Side-chain swaps in a nanobody against a Saccharopolyspora MORN repeat variant

An arginine among glutamates was the most distinctive residue of this site on the target, a MORN repeat variant from Saccharopolyspora. The rest of the site was largely aromatic and aliphatic side chains on strands, bordered by loops. All structures and binding effects here were computed, not measured.

Target sequence: MNEIRVDEDDTEMDETGRVFYQDEPFTGVTVEKARDGSVVSTYSYFAGYPDGPFKEWRSNDQPREEGTMRDGRPVGILREWHPHGQLATETEFDDHGSLIRKNSWTEDGTPD

Starting nanobody: QVQLQESGGGLVQPGGSLRLSCAASGFTLSGWNMYWVRQAPEKGLEWVSTITQFFGLTYYKDSVKGRFTVSRDNAKNTLYLQMNSLKPEDAAQYYCAKETRRRIFSIPIDGEDAYRGQGTQVTVSS

Numbering runs sequentially along each chain, without an antibody scheme. The arginine was target R64, and the glutamates included E32, E56 and E65. The binder's CDR3 covered these and the hydrophobic strand surface, while CDR2 mostly met the loops. Every swap was in the binder, and each mutant was built on and compared with the current lead, the best design up to that point.

With R101Y+R103S, the predicted result was a loss of binding. In CDR3, R101 had formed salt bridges with target E32 and E56 and a hydrogen bond to Y43, while R103 had paired with target E56, E65 and E80. The new tyrosine only rested against target R64, and the serine hydrogen-bonded to E56 and E65. Lost charge pairing probably hurt, though neither swap could be blamed alone.

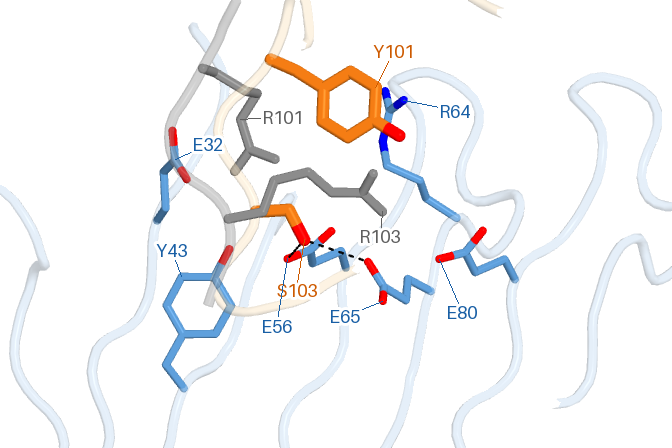
R101Y+R103S, with old side chains in gray, new ones in orange, and target residues including E32, E56, R64 and E65 in blue. Each close-up shows one of several predicted models, with close polar atoms joined by dashes; the description keeps to bonds found in a majority of the models.

Carrying I104F, the binder was predicted to bind less readily. The CDR3 isoleucine had sat against target Y43, P50 and F54, and the ring added Y45 and M69. However, binder R101 lost its salt bridge to target E32, and binder R103 its bridge to E56, suggesting that the extra bulk displaced the loop.

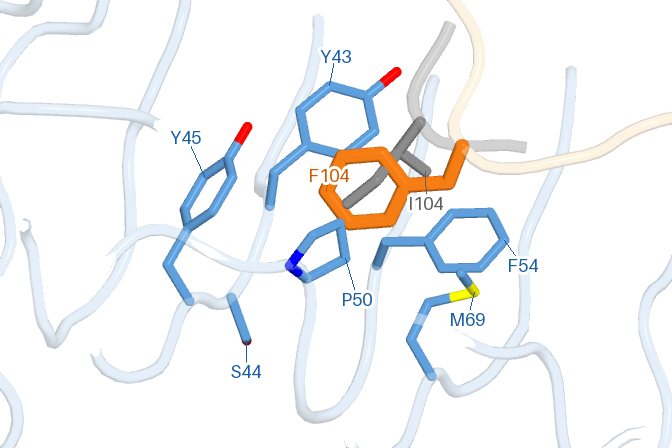
I104F among target Y43, Y45, P50, F54 and M69.

The modelled effect of R103W was reduced engagement. The tryptophan traded the arginine's salt bridges for contact with target M69, and the pose shifted. Binder I104 came away from target P50 and F54, and binder F105 from M69, so the large ring seemed to find room at its neighbours' expense. The starting design remained the current lead.

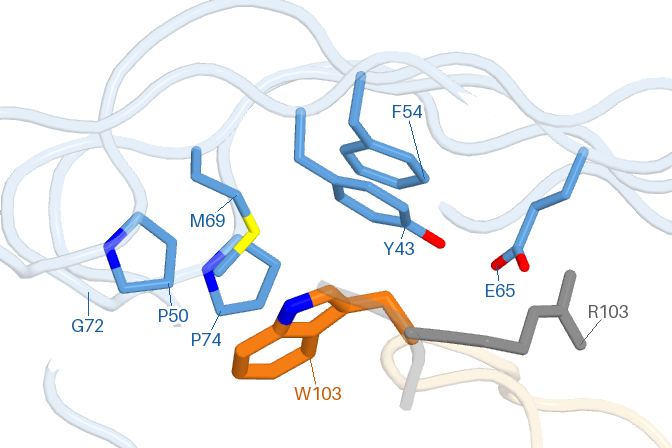
R103W near target E65, M69 and P74, with the old binder laid onto the new pose.

When the binder took on F54Y+F55H, predicted binding improved. In CDR2, Y54 kept the phenylalanine's contacts with target G17, Y49 and P50, added G72, and hydrogen-bonded to the G17 backbone. Binder H55 stayed against target G72, reached R73, and hydrogen-bonded to the D71 backbone. Rings with polar groups plausibly suited these exposed loop backbones, although the two contributions were not separated. This mutant became the current lead.

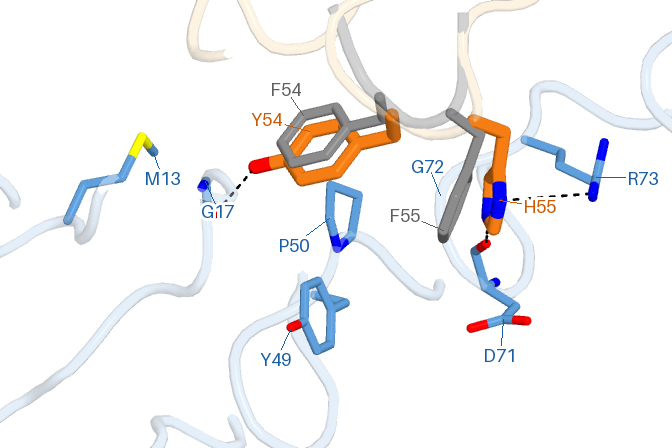
F54Y+F55H beside target G17, Y49, P50, D71, G72 and R73.

Given Y54A, the binder was expected to bind far less readily. The tyrosine had spanned target G17, Y49, P50 and G72, whereas alanine only grazed G72 and made no hydrogen bond. A methyl group was apparently too short to link these separate loops.

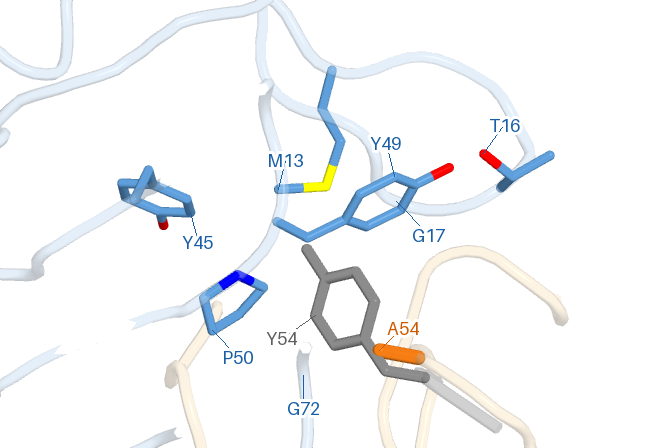
Y54A with target G17, Y49, P50 and G72.

I104V left computed engagement comparable to the current lead, in which the isoleucine also reached target M69. Valine gave up that contact but held on to target Y43, P50 and F54, so a smaller branched side chain seemed sufficient. The swap was not carried forward.

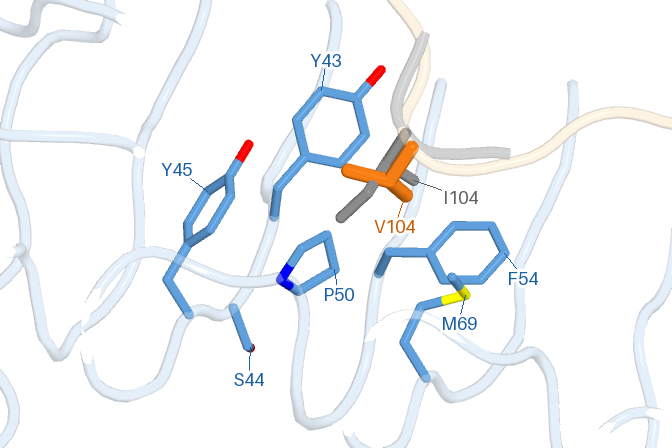
I104V against target Y43, P50, F54 and M69.

Making F105L resulted in a predicted loss of binding. This CDR3 phenylalanine had lain across target M69, P74, L78 and F93, and leucine kept all but M69. Leucine is hydrophobic too, so the patch probably favored the reach and broad face of the ring.

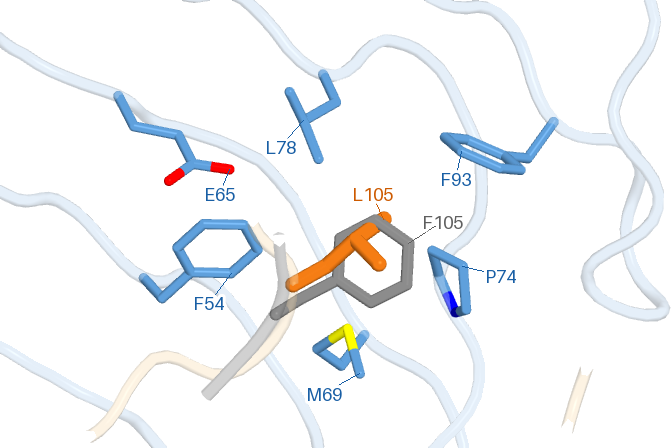
F105L with target M69, P74, L78 and F93.

With Q53E+I104Y, the modelled binder bound far less readily. Binder position 53, in CDR2, only brushed target M13 and G17 before and after. Binder Y104 kept the isoleucine's contacts, added target Y45, and hydrogen-bonded to the backbone of S44 and D51. Those gains did not explain the result. Excess bulk would fit with I104F, but the new charge at 53 could also have contributed.

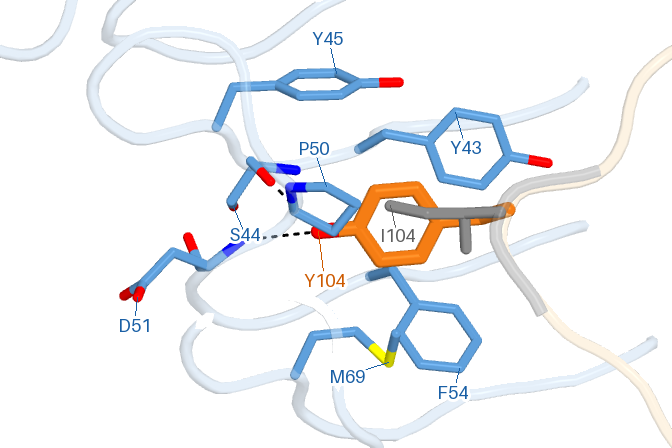
I104Y among target Y43, S44, Y45, P50 and D51.

The effect of S30G+Y54S was lower predicted engagement. In CDR1, S30 had had no stable partner, and glycine just skimmed target E15. Serine at binder position 54 kept target G72 but lost G17, Y49 and P50, along with the backbone hydrogen bond. Given Y54A, the missing ring was the likelier cause.

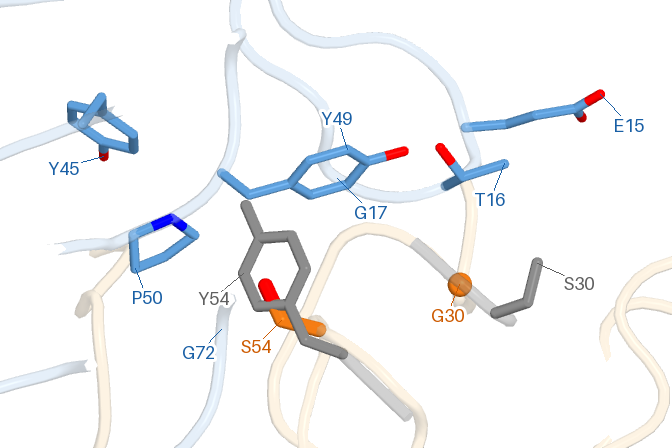
S30G+Y54S near target E15, G17, Y49, P50 and G72.

When Y59F+I104V went in, the computed result was weaker binding. The CDR2 ring at 59 still lay against target F93 and L99, but without its hydroxyl it lost the hydrogen bond to the G97 backbone. Valine again let go of target M69. Since I104V alone had been about neutral on the same lead, suspicion fell on the missing hydroxyl, though a joint effect remained possible.

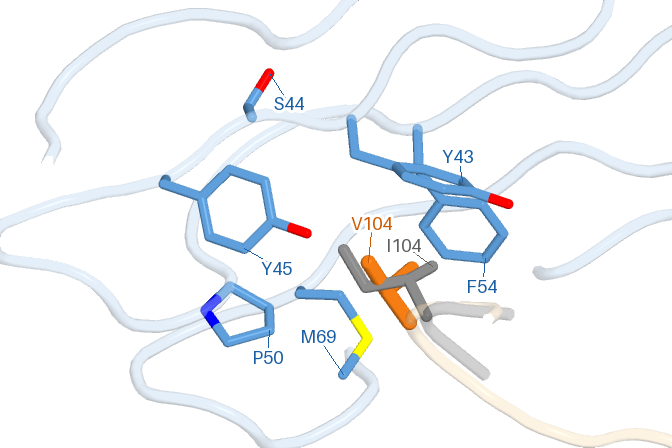
The I104V swap of this pair, beside target Y43, P50, F54 and M69.

Carrying R103Y, the binder was predicted to bind about as before. Tyrosine still leaned on target E56 and R64, without the arginine's salt bridges to E56 and E65. Bridges from binder R101 to target E56 and from binder D113 to target R64 also went. Relief of the repulsion between target R64 and the binder's arginines may have offset these losses. The current lead kept R103.

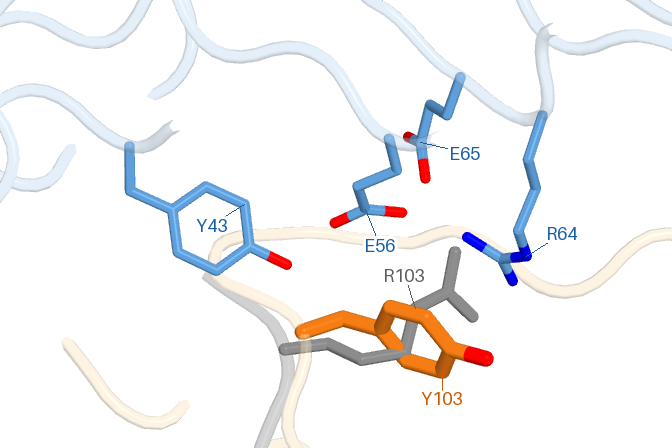
R103Y with target Y43, E56, R64 and E65.

F105R cut modelled engagement sharply. The arginine left the patch formed by target M69, P74, L78 and F93 and made only glancing contact with E65. Elsewhere, binder T28 met target E15, and binder D113 lost its bridge to target R64. A charged side chain presumably could not settle on the greasy surface that even leucine had partly covered.

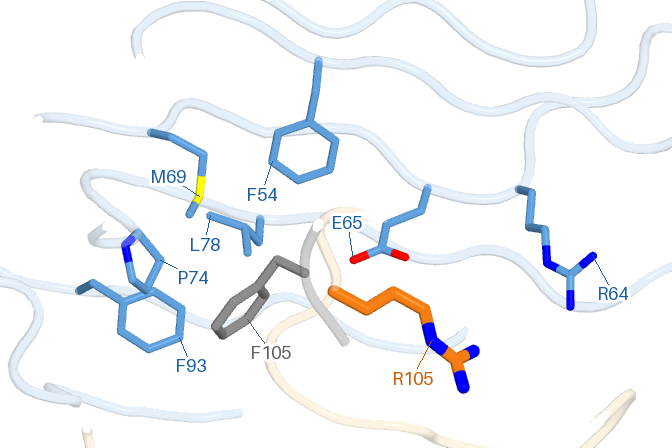
F105R near target E65, M69, P74, L78 and F93.

With D110Y, the prediction was essentially no change in binding. The CDR3 aspartate had formed a salt bridge with target R64, while tyrosine found no lasting contact. That bridge looked dispensable, perhaps because binder D113 also paired with R64. The aspartate stayed.

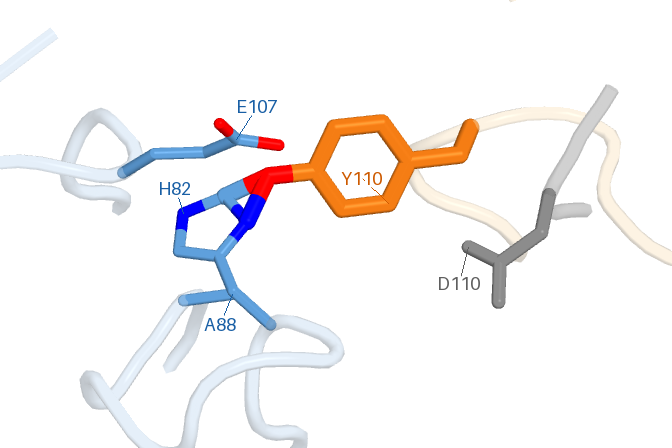
D110Y with target H82, A88 and E107, the old binder laid onto the new pose.

Given Y54N, the binder was expected to bind less readily. Asparagine touched target P50 and G72 but lost Y49 and G17, including the backbone hydrogen bond. As with serine, polarity seemed a poor substitute for the length and surface of a ring.

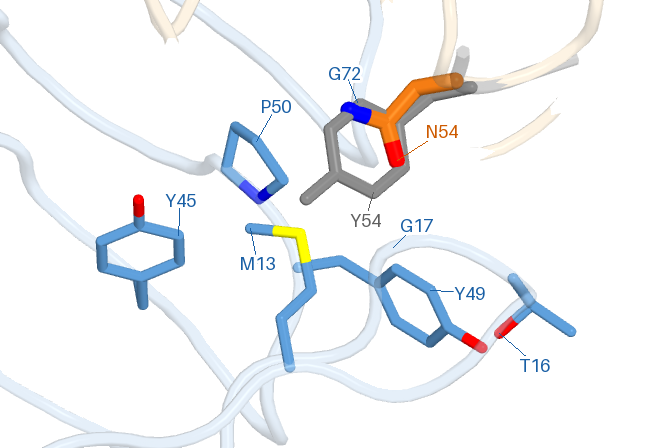
Y54N beside target G17, Y49, P50 and G72.

The computed effect of S30Y+L57E was greatly reduced engagement. Binder Y30 gained contact with target E15, and E57 in CDR2 kept the leucine's contact with target R73 while adding a salt bridge to it. These contacts did not account for the drop, and neither swap was tested alone.

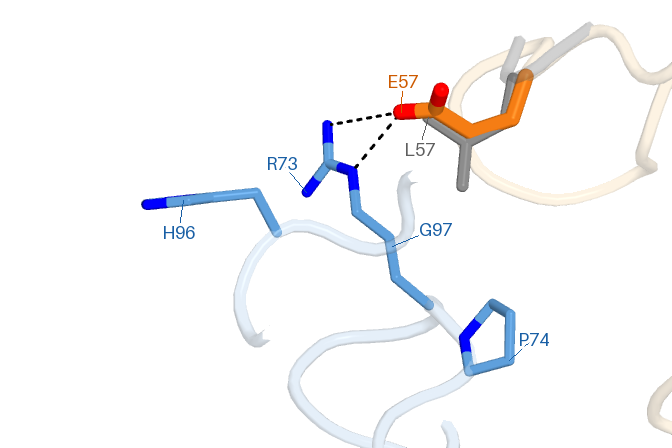
L57E near target R73, P74, H96 and G97.

When the binder took on I107L, the result was better predicted binding. The CDR3 isoleucine had rested on target F93, whereas leucine made only light contact with T91, F93 and L99. Moving the branch point away from the backbone may have eased the loop's fit, but the contacts offered no clear explanation. This mutant became the current lead.

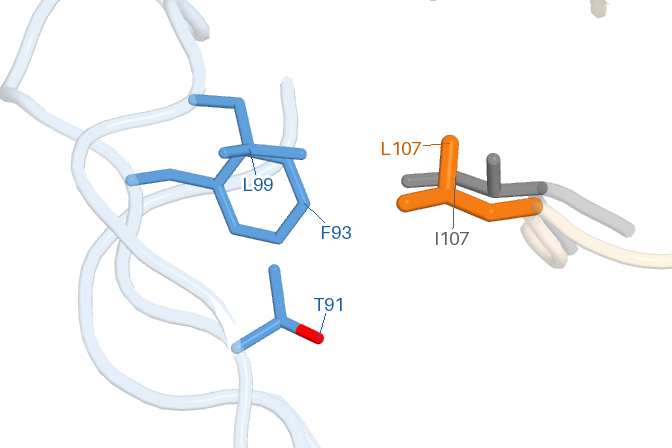
I107L with target T91, F93 and L99.

Carrying P108E, the binder was predicted to bind more readily. The CDR3 proline had hardly reached target E80 and K102, while glutamate formed a salt bridge with K102. Binder L107 also settled against target L99 and K102, and binder R103 against target E56. Both the charge pair and a backbone freed from proline's constraint could have helped. The swap joined the current lead.

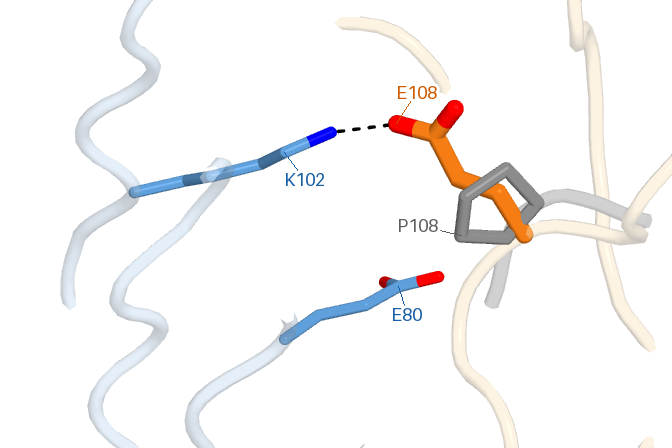
P108E beside target E80 and K102.

S30K+F105L lowered modelled engagement relative to that lead. Binder S30 had grazed target E15, and lysine found no steady partner despite its complementary charge. Leucine at 105 kept only target P74, losing M69, L78 and F93. Binder R101 also lost its hydrogen bond to target Y43, and binder L107 slipped off target L99. The earlier F105L mutant made the lost ring the likelier cause, and neither swap was kept.

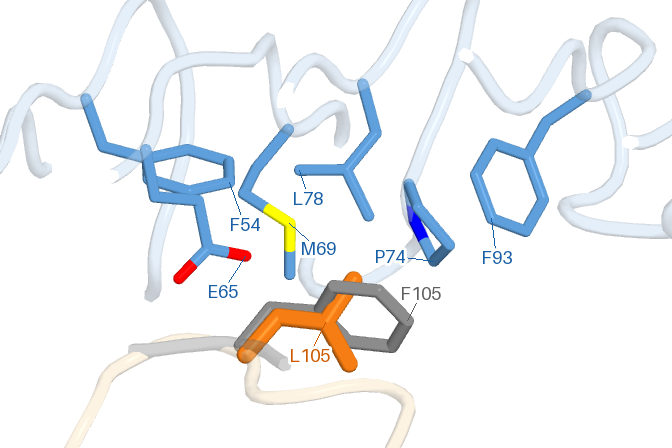
The F105L swap of this pair, with target M69, P74, L78 and F93.

The best design overall was F54Y+F55H+I107L+P108E. Its predicted binding was far better than that of the starting nanobody, and its interface was modelled with confidence.

Final nanobody: QVQLQESGGGLVQPGGSLRLSCAASGFTLSGWNMYWVRQAPEKGLEWVSTITQYHGLTYYKDSVKGRFTVSRDNAKNTLYLQMNSLKPEDAAQYYCAKETRRRIFSLEIDGEDAYRGQGTQVTVSS

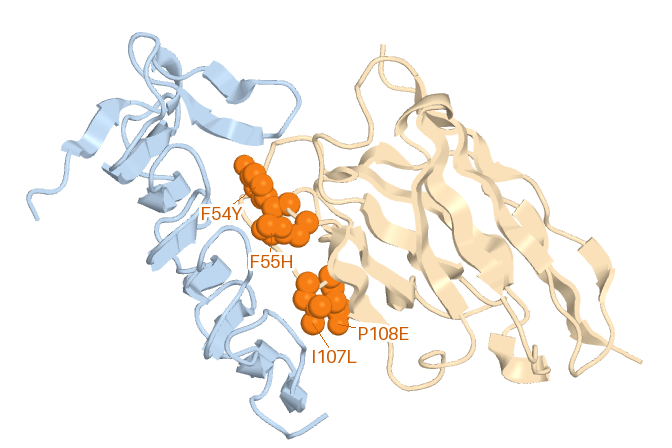
The whole final complex, with the target in pale blue, the binder in pale orange, and the side chains of F54Y+F55H+I107L+P108E as orange spheres.

For this target, the predictions favored a CDR2 with rings that could both pack and hydrogen-bond to loop backbone: binder Y54 at target G17, H55 at target D71, and Y59 at target G97. The evidence was strongest at 54, where every mutant with a small side chain fell behind. Binder L57 stayed against target R73, although its replacement was tested only in a pair.

In CDR3, the predictions favored phenylalanine at 105 on the hydrophobic patch, a compact isoleucine or valine at 104, leucine at 107, and glutamate at 108 facing target K102. Arginines at binder positions 101 and 103 matched the glutamates around target R64, though 103 accepted tyrosine and 110 could spare its charge. The things to avoid were a smaller or charged residue at 105, aromatic bulk at 104, tryptophan at 103, and probably loss of the hydroxyl at 59. Added contacts alone were a poor guide, since several mutants gained them and still lost predicted binding.